Student: How does a binder cover exposed leucine and methionine side chains while accommodating the charged groups around them? That is the problem at this site on a carrier domain-containing protein from Streptomycetaceae.

The target sequence: MPTREELAATVRTVVSDVLGADPEELRERTSLAEEYGIDSLELMEVGARLERTLRLRIDPDDLLSARDLGHAVDLLHARLADPATAAPGSRTADAVITLTPPAPAPVPTPAVPAPGGPA

The starting minibinder, 68 residues long: LNIEGMSEEEIEDFARYLNRWVDSVDLSKLSERELERAYYRLRRMARENPKFKSAFEKFKEKFEKFRN

Tutor: We compare each mutant with the reference, the best design so far, which is initially the starting one. All structures and outcomes here are computed, and none has been checked by experiment.

Student: What does L18F/E34R/R41Y/L42V do to the binder?

Tutor: The modelled interface deteriorates sharply, leaving no reliable pose. In the reference, binder R41 forms salt bridges with target D39 and E42, while binder L18 and L42 touch target M44 and L41, respectively. Tyrosine cannot replace that positive charge, but any of the four mutations could contribute.

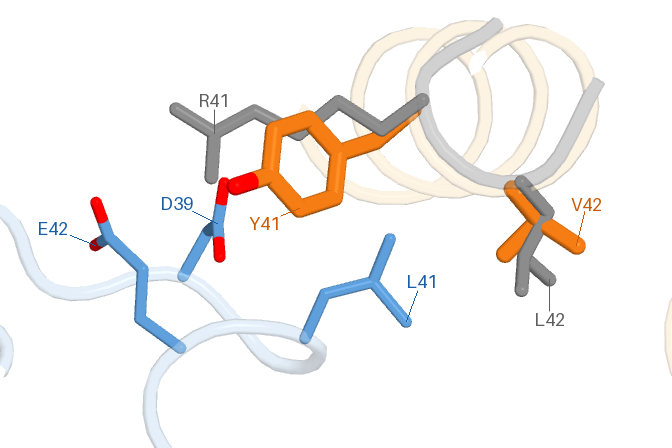
R41Y/L42V is overlaid on the reference pose, with old side chains gray, new ones orange, and target D39, L41 and E42 blue. Only one of the repeated predictions is pictured each time, with dashes for its possible hydrogen bonds; only those that persist from model to model count as bonds in the text.

Student: And M6L/R20Q/R37S/R41I?

Tutor: It scores far below the reference and cannot be placed with confidence. It removes three arginines that pair with target E51, D39 and E42, so poorer charge matching is a plausible cause.

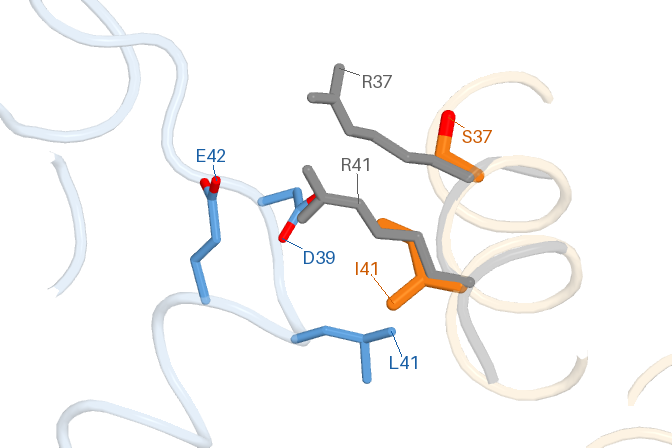
R41I/R37S is overlaid near target D39, L41 and E42.

Student: What about E32D?

Tutor: Predicted affinity is essentially unchanged. Neither acid, at this spot in the binder's second helix, makes lasting contact with the target.

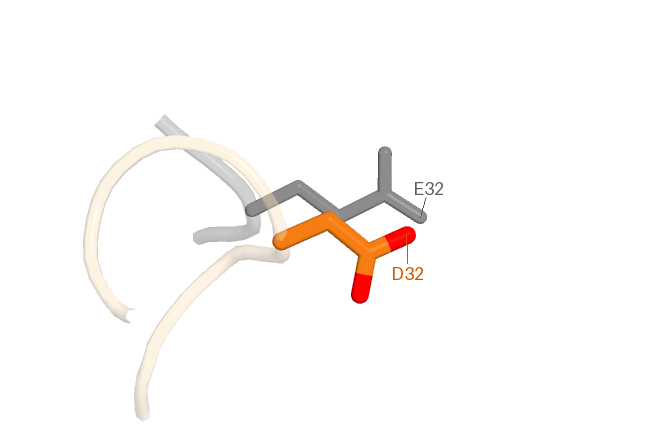
E32D appears with no target residue close enough to draw.

Student: How does G5D/W21R/L30P/R41W fare?

Tutor: Predicted affinity decreases greatly, and the pose is uncertain. Binder W21, in the first helix, normally covers target S40, L41, M44, P60 and L64. Arginine probably suits that largely nonpolar patch poorly, though binder R41 loses its charge at the same time.

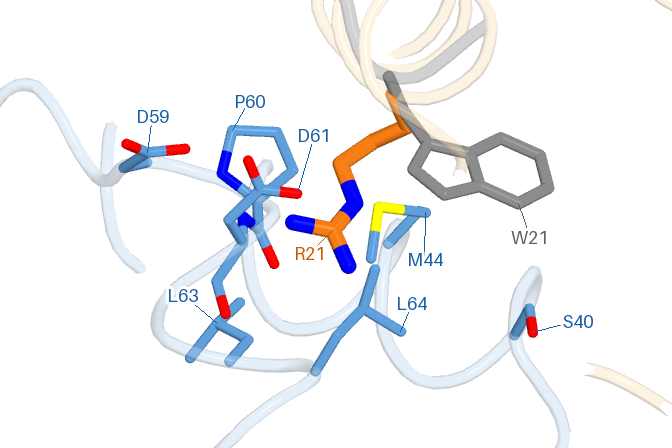
W21R is overlaid near target M44, P60 and L64.

Student: And W21F?

Tutor: It scores about level with the reference. Phenylalanine gives up target S40 but keeps the nonpolar contacts, suggesting that a smaller aromatic ring is enough.

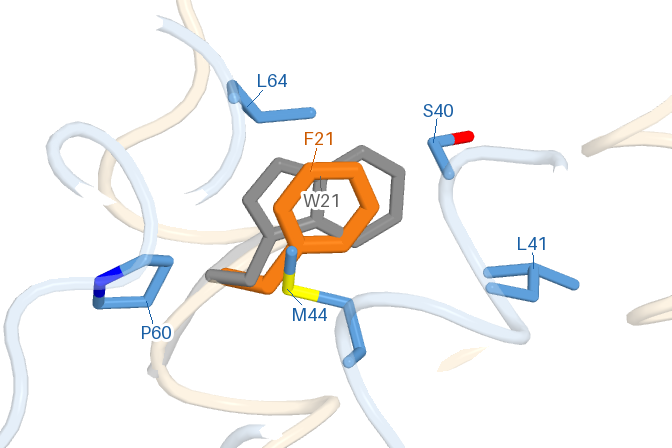
W21F is shown with target L41, M44, P60 and L64.

Student: What happens with R20V?

Tutor: The modelled interface holds steady. Binder R20 pairs with target E51 and hydrogen-bonds to the I58 backbone, but sits near the target's positive R57. Valine simply rests against target P60. Lost attraction may be offset by new packing and less repulsion.

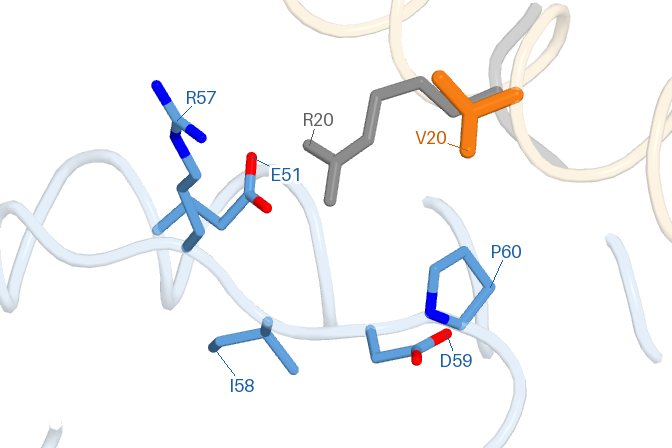
R20V is shown with target E51, R57, I58 and P60.

Student: And L1I/F14N/R20Y/R41K?

Tutor: This scores far below the reference, with no dependable pose. Binder F14 lies against target M44, E45 and A48, which a small polar asparagine would probably cover poorly. Lysine retains the charge at binder position 41, but cannot be judged separately here.

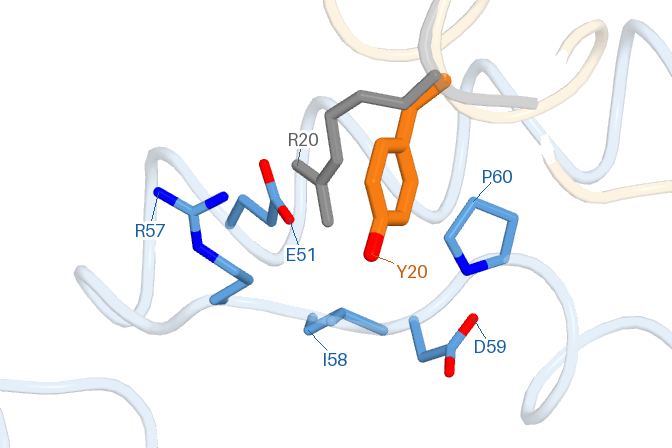
R20Y is overlaid near target E51, R57 and P60.

Student: What does L1P/E10Q/F14Y/E61D do?

Tutor: The modelled interface improves, and this mutant becomes the reference. Binder Y14 keeps contact with target M44 and E45 and adds a hydrogen bond to the backbone of target L41. Binder position 1 shifts from target E45 to L41, while binder M6 settles against E45. The binder's Q10 only grazes target R49, and its D61 makes no persistent contact. The new hydrogen bond is an appealing explanation, but no mutant isolates it.

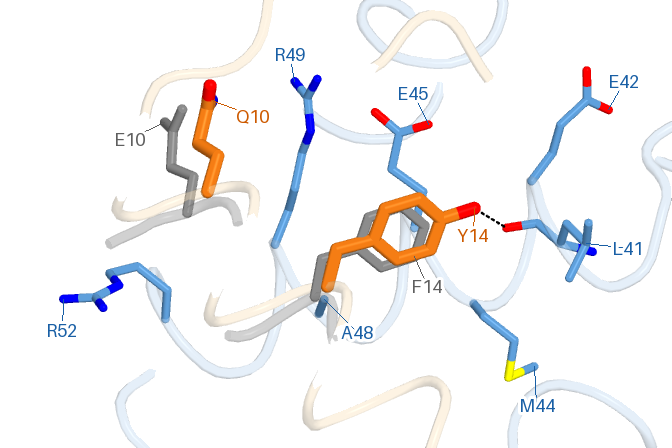
F14Y/E10Q is shown with target L41, M44, E45, R49 and R52.

Student: And R41L?

Tutor: Predicted affinity decreases steeply, and no convincing pose remains. The arginine, in the binder's second helix, lies against target L41 while bridging to D39 and E42. Leucine offers hydrocarbon but no charge, so those salt bridges appear crucial. Losing this arginine may also help explain the earlier mutants that replace it.

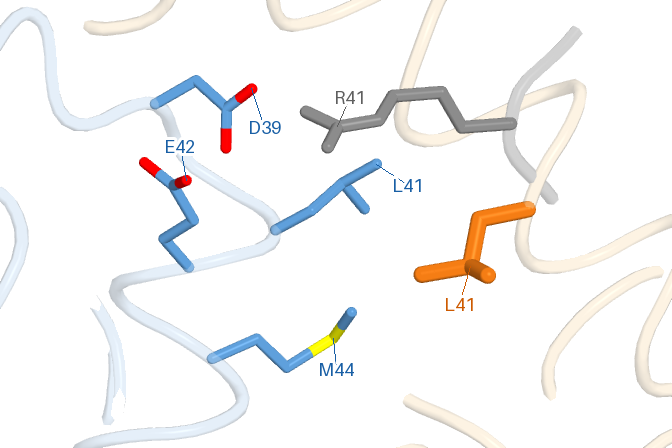
R41L is shown with target D39, L41 and E42.

Student: How about D13Y/R20Q/W21T/R41V?

Tutor: The modelled interface deteriorates severely, leaving the new contacts unknown. Besides losing R41, the binder gives up its W21 ring and the acid at position 13 that pairs with target R52. Those losses may compound.

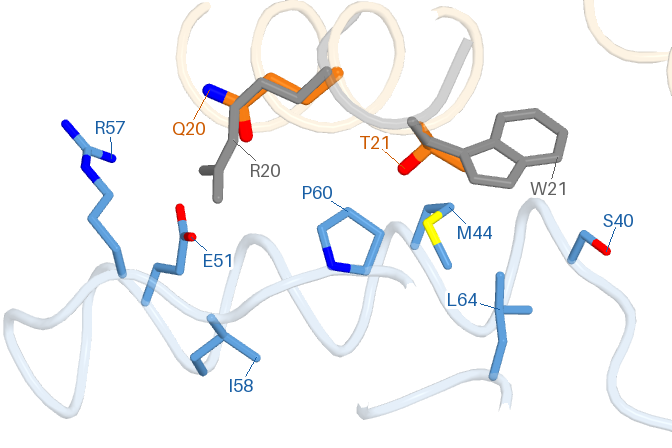
W21T/R20Q is overlaid near target M44, E51, P60 and L64.

Student: What comes of Y17F?

Tutor: Predicted affinity stays about the same. Binder Y17, in the first helix, lies across target M44, G47, A48, E51 and P60, and hydrogen-bonds to the I58 backbone. Phenylalanine loses that bond but keeps the packing, extending it to target I58 and L63. The hydroxyl seems dispensable.

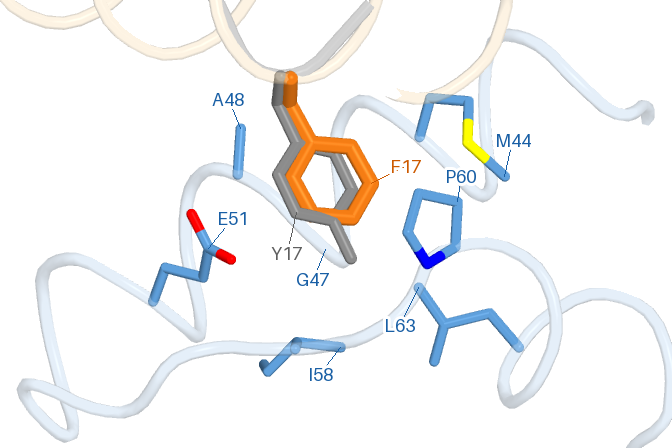
Y17F is shown with target M44, I58, P60 and L63.

Student: And Y17L?

Tutor: It also scores level with the reference, which keeps its tyrosine. Leucine covers the same target residues without the hydrogen bond, so nonpolar bulk appears to matter more here than aromaticity.

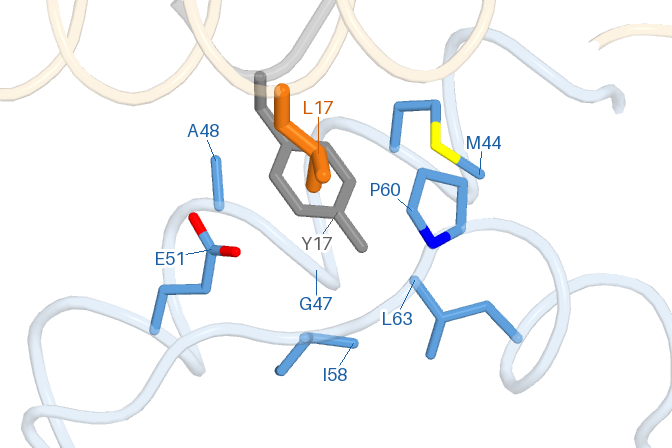
Y17L is shown with target M44, G47, A48 and P60.

Student: What about L30F?

Tutor: Predicted affinity increases, and the mutation joins the reference. Leucine in this binder loop only brushes target S40, whereas phenylalanine reaches target L64. Elsewhere, binder R20 gains packing against target R57. The larger ring probably helps by covering the edge of the nonpolar patch.

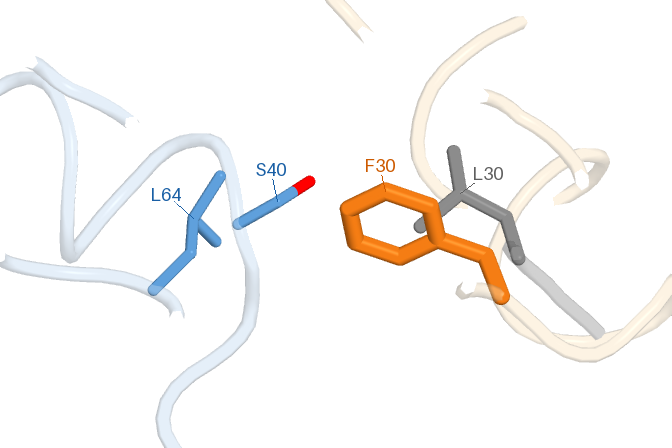
L30F is shown with target S40 and L64.

Student: How does E9I/W21M/F30I/A38L compare?

Tutor: It scores below the reference. Binder I9 touches target R52 without a salt bridge, binder M21 loses target S40 and L41, and binder I30 no longer reaches target L64. New contacts, including binder L38 and M45 against target L41, apparently do not compensate. Removing two aromatic rings may be the cost, but the effects cannot be separated.

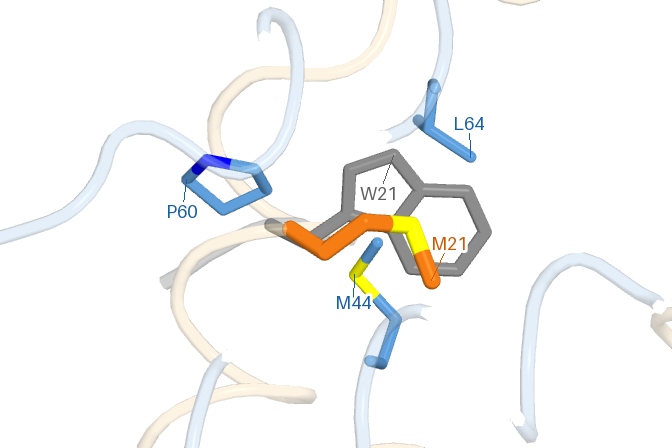
W21M is shown with target M44, P60 and L64.

Student: And E9A/Y17L/L18R/L42F?

Tutor: Predicted affinity decreases by a wide margin, with no trustworthy pose. Y17L is tolerated alone in an earlier reference, which points toward the other mutations. One suspect is L18R, which puts a charge where the binder meets target M44.

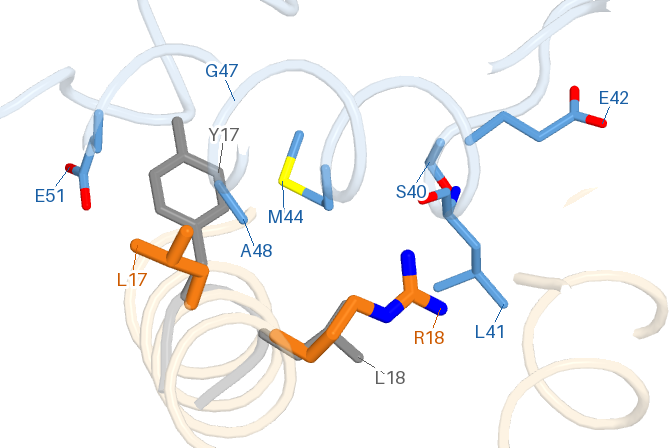
Y17L/L18R is overlaid near target L41, M44 and A48.

Student: What does E9Q do?

Tutor: The modelled interface is about as good as before, so the reference stays. Glutamine still leans on target R52, and losing the salt bridge, along with binder M6's contact with target E45, seems to cost little.

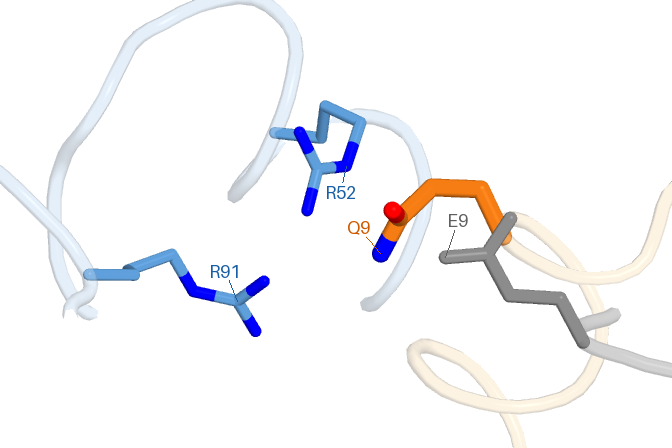
E9Q is shown with target R52 and R91.

Student: And E9D/D13E/Y17F/L18W?

Tutor: It scores far below the reference, and its placement is unresolved. Tryptophan may be too bulky where binder L18 meets target M44, although changing the lengths of both acids facing target R52 could also matter.

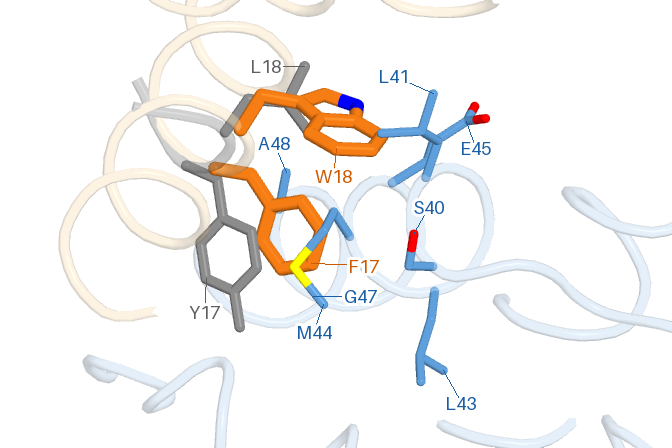
Y17F/L18W is overlaid near target L41, M44 and A48.

Student: Which design comes out best overall?

Tutor: The one carrying L1P/E10Q/F14Y/L30F/E61D, which scores far above the start and has a confidently predicted interface.

Its sequence: PNIEGMSEEQIEDYARYLNRWVDSVDLSKFSERELERAYYRLRRMARENPKFKSAFEKFKDKFEKFRN

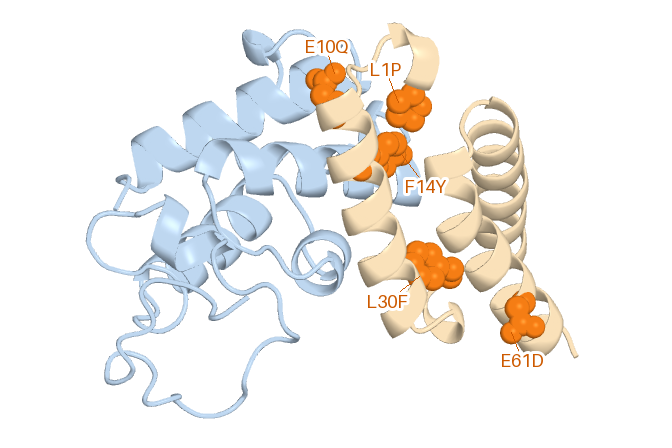
The final complex shows the target in pale blue and the binder in pale orange, with side chains that differ from the start as orange spheres.

Student: So what does this target want from a binder?

Tutor: The predictions favor a nonpolar face over target L41, M44, P60 and L64, with arginine at binder position 41 to meet target D39 and E42. On the binder, they favor phenylalanine at 30 and accept tryptophan or phenylalanine at 21, and tyrosine, phenylalanine or leucine at 17. Tyrosine at 14 adds a backbone hydrogen bond, though its benefit is seen only in combination. Position 9 tolerates glutamine and 20 tolerates valine, so a salt bridge is not automatically important.

The binder's D13, L18 and L42 are sensible to keep, although none is varied alone. The predictions argue most clearly against replacing binder R41 with a nonpolar residue, and more tentatively against charge or great bulk at 18 and small polar or charged side chains at 14 and 21.